Interviewer: What is the target, and where does the binder sit?

Designer: It is the C-terminal treble-clef zinc-finger domain of a bacterial elongation factor G-binding protein. The binder, a nanobody, sits on a patch of strands, loops and helix. All structures and binding effects here are computed predictions, with no measurements behind them.

Interviewer: The target sequence is: MFRIESEKELLRAFRSRDRKHVELPKGTQLPLFVRNYLSWVDPYGVRVFLVFVAPGGKQATGIAFRRDQQGDPALAPKMCDWCRTSTDAEIGLLTTDVDSKRRVGVNLCLDLRCGERLEAQADRSGRSLQDDTAQLIERMARFASEALGYAPGSDA

The starting nanobody, numbered sequentially rather than by an antibody scheme, is: QVQLVESGGGLVQPGGSLRLSCAASGIDFRLYAAGWYRQAPGKQRELVARSYSGGATYYADSVKGRFTISRDNDKSTVYLQMNSLKPEDTAVYYCNIVPLITGSDGEKESWGQGTQVTVSS

This is the structural model for those sequences.
């Protein structure tokens, strides 16, 4: 659980290359109280943003993704790489720049509402929501560190 | 409390048209994406169209060119204009609103009760 007090604080979670794209929906009230992770889709549906604290970390990590608009359903991925939800979710490619030359992608819930899908799954199956949520955050942190070079305490 | 009031369903002949409406209350509509899902008997619910508050839209391939989603943020209402209807479009259509932000307290996805659309000769 963590808190975001201002938009300036929010921007600090993101890399400088991403900050020009970071915009909360108009009318969003601050502070935001975050239970596990924060995400939002921009008002134009082009980008989705993620803010979380890595396990054992102290600083928020922000990732700005571009959404791949759903096209041919036969070619669409069927399972989110992070929450493992399938079939009912809009799943597609979220991409982000590693640097000026490289871009990486992961097949994810396009709205990053993974937590709500895990809740629905736990209600139906008796799975531990706490354990599944911890795995989700761990996968986010692994992506941030391995693909984007983040580490606990590193420049965000 | 969020309330969704759907209207506009019915029975039409193939090639006909219907317009669905869904009025939302109890929310700041501009903080939500709004759209329509449909579910035919024995099938999973599928997203038909979605409208984002900034004007972007999404359409399932099966309805592109025939269906048009629109929204009126001042009236907190989303519309689905369905033209050139086919028997395959027969389903219960559900209004859906989704907060643009997740992970903060208070906001959840909401669904309408559904309205039947039947396309038959």

Each round mutates the parent, the best design so far. What happens with Y52N, I101D and E109D?

Designer: A large predicted loss, with no reliable pose. In the parent, CDR2's Tyr52 and CDR3's Ile101 both pack against the target, the latter on Pro25, Thr28 and Trp40. A charge on that largely nonpolar surface may be costly, but the three mutations can't be separated.

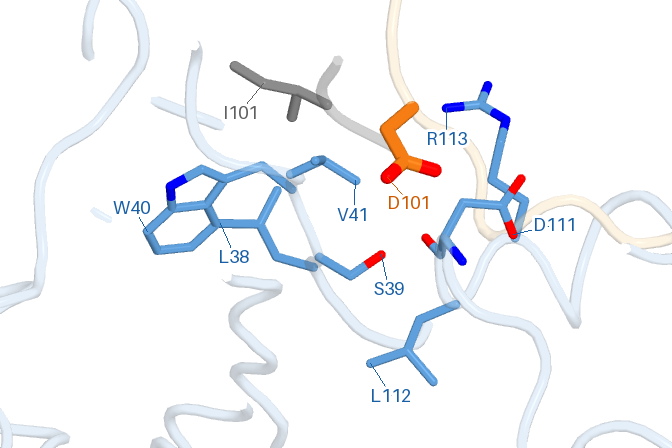
I101D overlaid on the parent's pose near target Trp40 and Arg113, with the old side chain gray, the new one orange and target residues blue. The close-ups each come from a single predicted structure, whose polar contacts are dashed; a bond that most other predictions lack is treated as absent in the text.

Interviewer: And Y52P alone?

Designer: That gives a predicted loss. Tyr52 lies against target Val41, Pro43 and Gly45 and hydrogen-bonds to Arg67. Proline keeps no lasting contact, and the binder's Gly54 and Leu100 lose backbone hydrogen bonds too. The tyrosine seems to steady the surrounding interface.

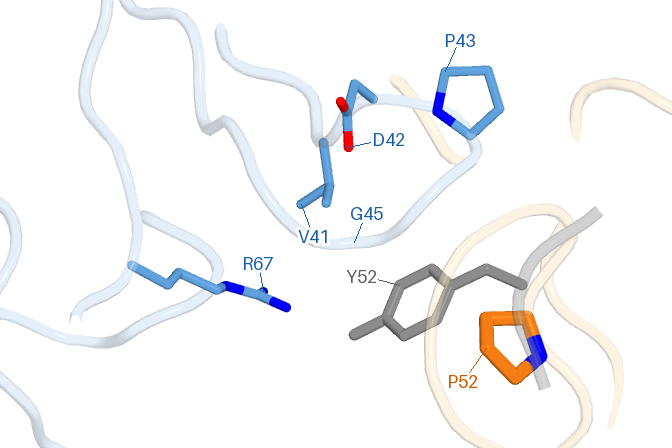
Y52P beside target Val41, Pro43 and Arg67.

Interviewer: What about R30D, L31T and S104I?

Designer: Together they bring a predicted gain and become the parent. In CDR3, Ser104's hydrogen bond to the backbone of target Phe33 gives way to isoleucine packing on Leu32 and Val34. In CDR1, Asp30 and Thr31 only graze target Lys26. The hydrophobic match is a plausible cause, though it isn't isolated.

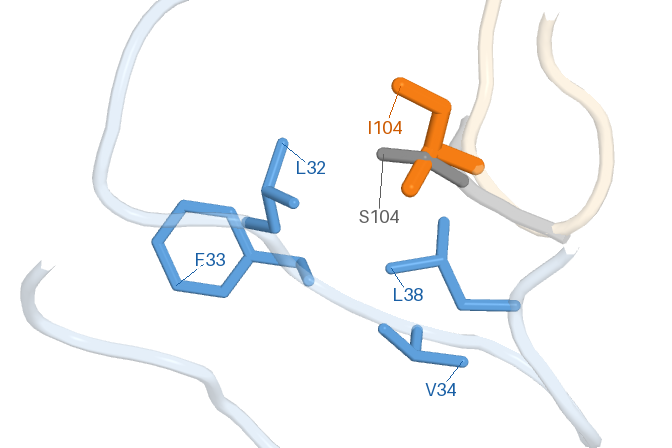
S104I beside target Leu32, Phe33 and Val34.

Interviewer: Next, V98I, P99S and L100G in CDR3?

Designer: The predicted loss is large. Positions 98 and 99 still touch target Arg113, but Gly100 loses leucine's packing on Pro25 and its backbone bond with Val41. The pose shifts, and the binder's Tyr52 lets go of Arg67. Serine and glycine may leave the loop too flexible.

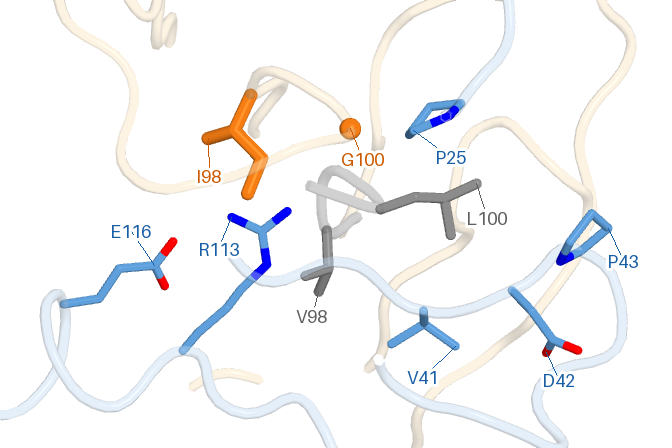
L100G and V98I near target Pro25, Val41 and Arg113.

Interviewer: How does T102I fare?

Designer: This single mutation causes a large predicted loss, leaving no dependable pose. The binder's Thr102 pairs backbones with target Ser39, packs on Ser39 and Arg113, and hydrogen-bonds to Glu116. Isoleucine is also branched, but it is bulkier and has no hydroxyl to offer that glutamate.

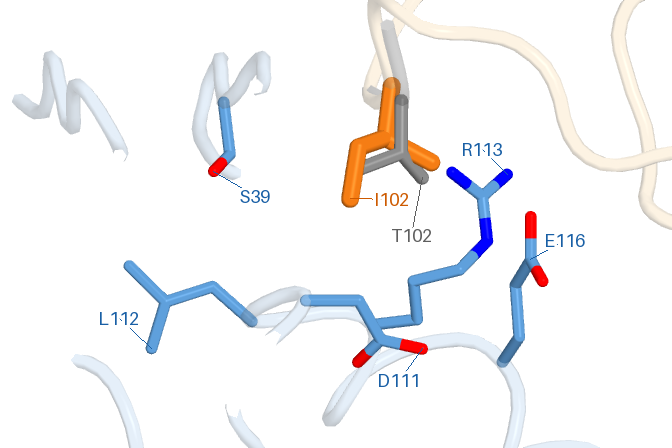
T102I near target Ser39, Arg113 and Glu116.

Interviewer: And P99R, L100Q and I104E?

Designer: Again a large predicted loss, and the pose is uncertain. Polar side chains replace the leucine on target Pro25 and the isoleucine on Leu32 and Val34, while Arg99 could repel target Arg113. Any of these might contribute.

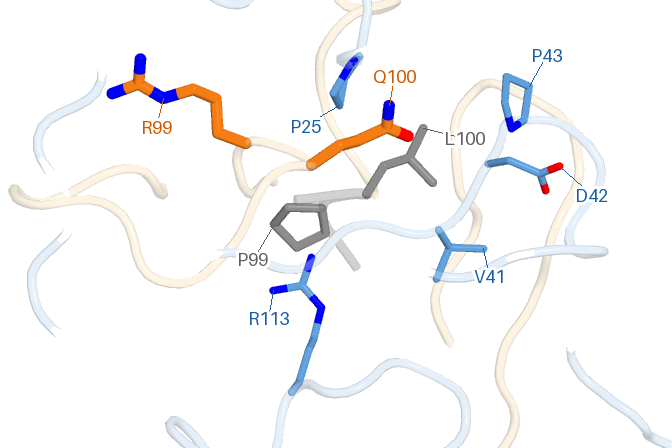
L100Q and P99R near target Pro25, Val41 and Arg113.

Interviewer: What do Y59E, P99V and I101Y do?

Designer: They bring a large predicted loss, with no trustworthy pose. The binder's Tyr59 has no regular contact, but Pro99's backbone bonds to target Arg113, and this parent's Ile101 nestles against Pro25, Leu38 and Trp40. Tyrosine may be too big there, or the loop may need proline's stiffness.

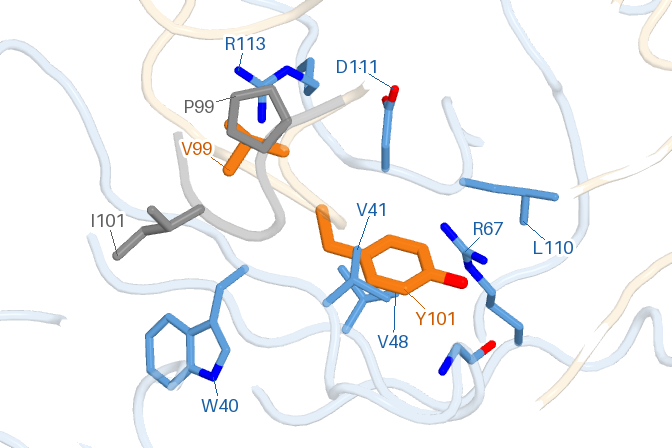
I101Y and P99V overlaid on the parent's pose near target Trp40, Val41 and Arg113.

Interviewer: What about S53I in CDR2?

Designer: Predicted binding is essentially unchanged, so the parent stays. Serine only brushes target Pro43, whereas isoleucine packs on it and bonds to its backbone. But the binder's Gly54 loses its own bond to Pro43, and Ala56 leaves Tyr44. It looks like an even trade.

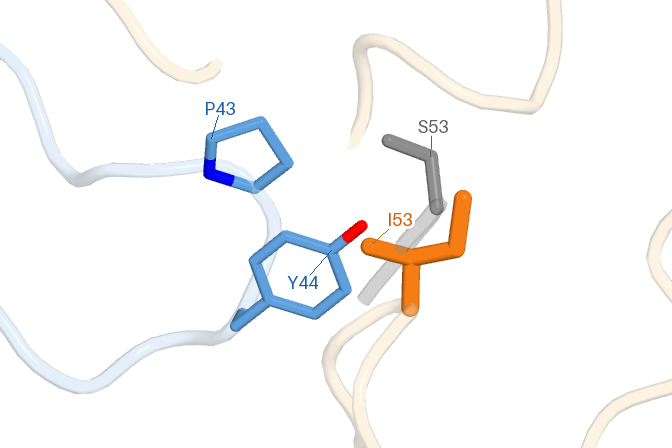
S53I beside target Pro43 and Tyr44.

Interviewer: Then L100F, G103Q and I104V?

Designer: The result is a predicted loss. Phe100 adds packing on target Pro43, and Gln103 keeps glycine's backbone bond with Arg35 while reaching Asn36, Tyr37, Gly115 and Glu116. However, Val104 gives up Leu32 and Val34, and Ile101 leaves Pro25. That hydrophobic packing may matter more than the additions.

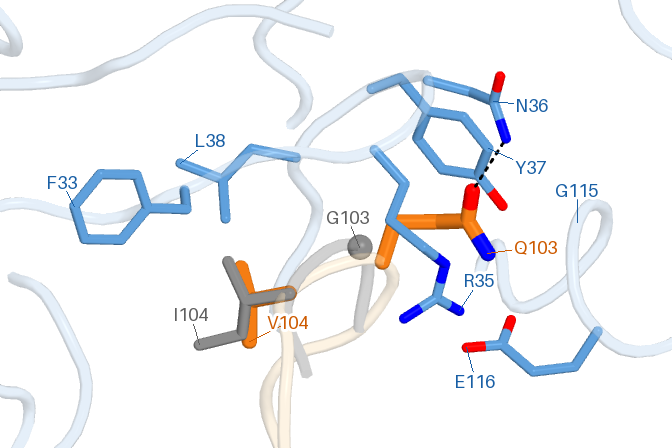
G103Q and I104V near target Arg35, Tyr37 and Glu116.

Interviewer: And A56G?

Designer: A predicted gain, making this the new parent. Alanine packs on target Tyr44, while glycine barely reaches it or Pro43. Elsewhere, the binder's Asp30 forms a salt bridge with target Lys26. Glycine may let CDR2 settle more easily, but the local contacts don't explain the gain.

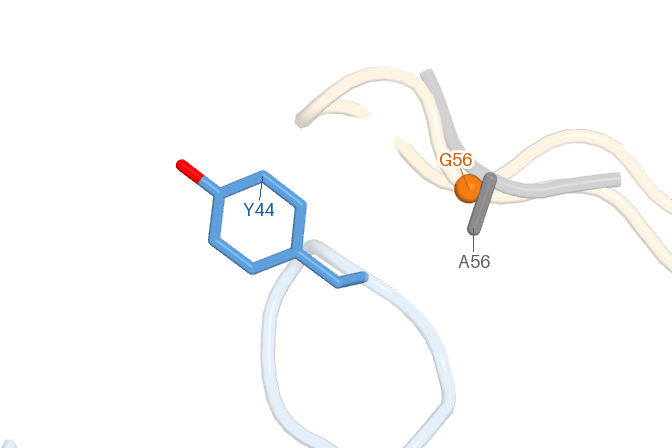
A56G beside target Tyr44.

Interviewer: How about S53L, G56S and I101V?

Designer: They produce a large predicted loss. Leu53 packs on target Pro43, and Ser56 hydrogen-bonds to Tyr44's backbone. Val101 keeps target Pro25 and Trp40 but loses Leu38 and the backbone bond to Arg113. Valine may underfill the site, though giving up Gly56 could also hurt.

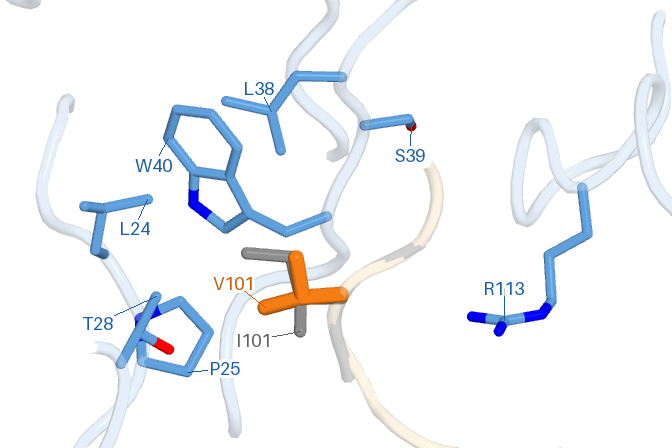
I101V near target Pro25, Leu38 and Trp40.

Interviewer: What does L100Y do?

Designer: It makes no real predicted difference and isn't kept. Tyrosine retains leucine's packing on target Pro25 and backbone bond with Val41, adding packing on Val41 and Pro43. There appears to be room for a ring, but no reward.

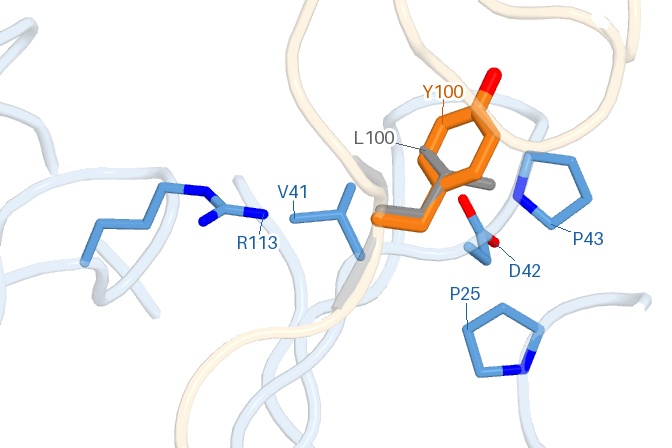
L100Y near target Pro25, Val41 and Pro43.

Interviewer: And L100T, I101E and E109Y?

Designer: A large predicted loss follows, and no convincing pose emerges. The binder's Glu109 has no stable contact here, so suspicion falls on shrinking Leu100 and putting a charge where Ile101 meets target Pro25, Leu38 and Trp40.

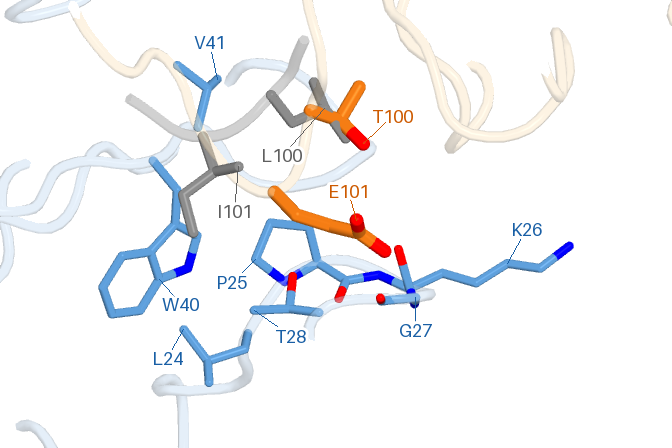
I101E and L100T overlaid on the parent's pose near target Pro25 and Trp40.

Interviewer: What of G55S, L100P and G103A?

Designer: Here the predicted loss is large, with the pose unresolved. Proline has no backbone NH, which could break position 100's pairing with target Val41. The two glycines, near target Pro43 and Arg35 respectively, may also need backbone angles that other residues resist.

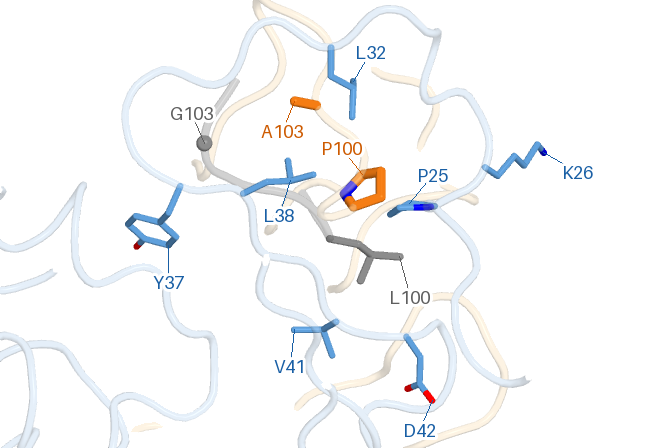
L100P and G103A overlaid on the parent's pose near target Pro25, Tyr37 and Val41.

Interviewer: Next, T31L, E107L and K108P?

Designer: These yield a predicted gain and are carried forward. The restored Leu31 packs on target Pro25 and Gly27, where threonine rests on Lys26. Leu107 newly skims target Arg113, and Pro108, like the lysine, makes no lasting contact. The binder's Pro99 regains packing on Arg113 and Ile101 swaps Leu38 for Thr28, while Asp30's salt bridge goes. Better packing or a stiffer CDR3 could be responsible.

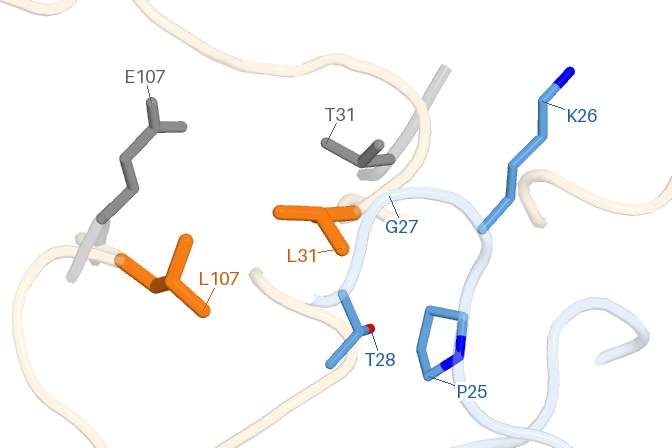
T31L and E107L, with target Pro25, Lys26, Gly27 and Thr28.

Interviewer: And G55R, T57G and T102I?

Designer: That combination is a large predicted loss. Positions 55 and 57 have little or no contact before or after. Ile102 keeps its hold on target Ser39 and Arg113 but loses the hydrogen bond to Glu116, and the binder's Pro99 leaves Arg113, although Glu109 gains a salt bridge there. This fits the result for T102I alone.

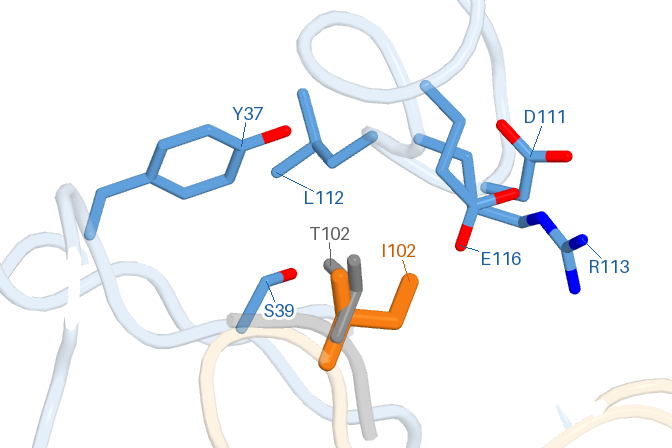
T102I among target Ser39, Arg113 and Glu116.

Interviewer: Which design comes out best?

Designer: The one carrying R30D, A56G, S104I, E107L and K108P, a large predicted gain over the start, with a confidently modelled interface.

Its sequence is: QVQLVESGGGLVQPGGSLRLSCAASGIDFDLYAAGWYRQAPGKQRELVARSYSGGGTYYADSVKGRFTISRDNDKSTVYLQMNSLKPEDTAVYYCNIVPLITGIDGLPESWGQGTQVTVSS

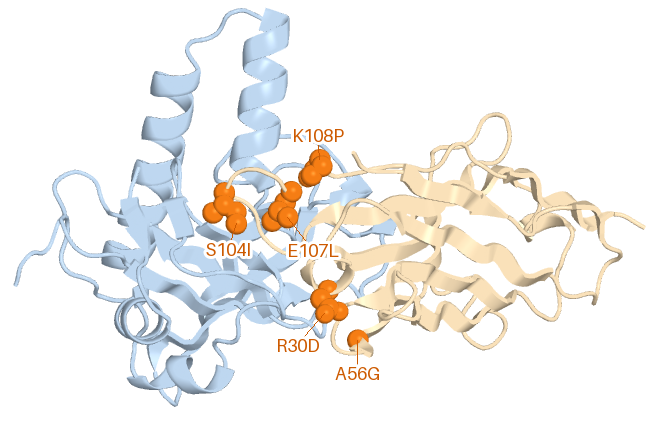
The final complex, target pale blue and binder pale orange, with side chains that differ from the start as orange spheres.

Interviewer: So what does this target want from a binder?

Designer: The predictions favor a CDR3 whose backbone pairs with target Arg35, Ser39 and Val41, with Thr102's hydroxyl reaching Glu116 and Pro99 against Arg113. Around that go hydrophobic side chains: leucine or tyrosine at 100 on target Pro25, Ile101 on Trp40, and probably Ile104 on Leu32 and Val34 and Leu31 on Pro25. In CDR2, they favor Tyr52 reaching target Arg67, and glycine at 56.

The clearest things to avoid are proline at 52 and isoleucine at 102. Charges on the hydrophobic patches, smaller residues at 100 or 101, and replacing Pro99 also look unfavorable, though that evidence comes only from combined mutations. Extra contacts alone don't ensure a predicted gain.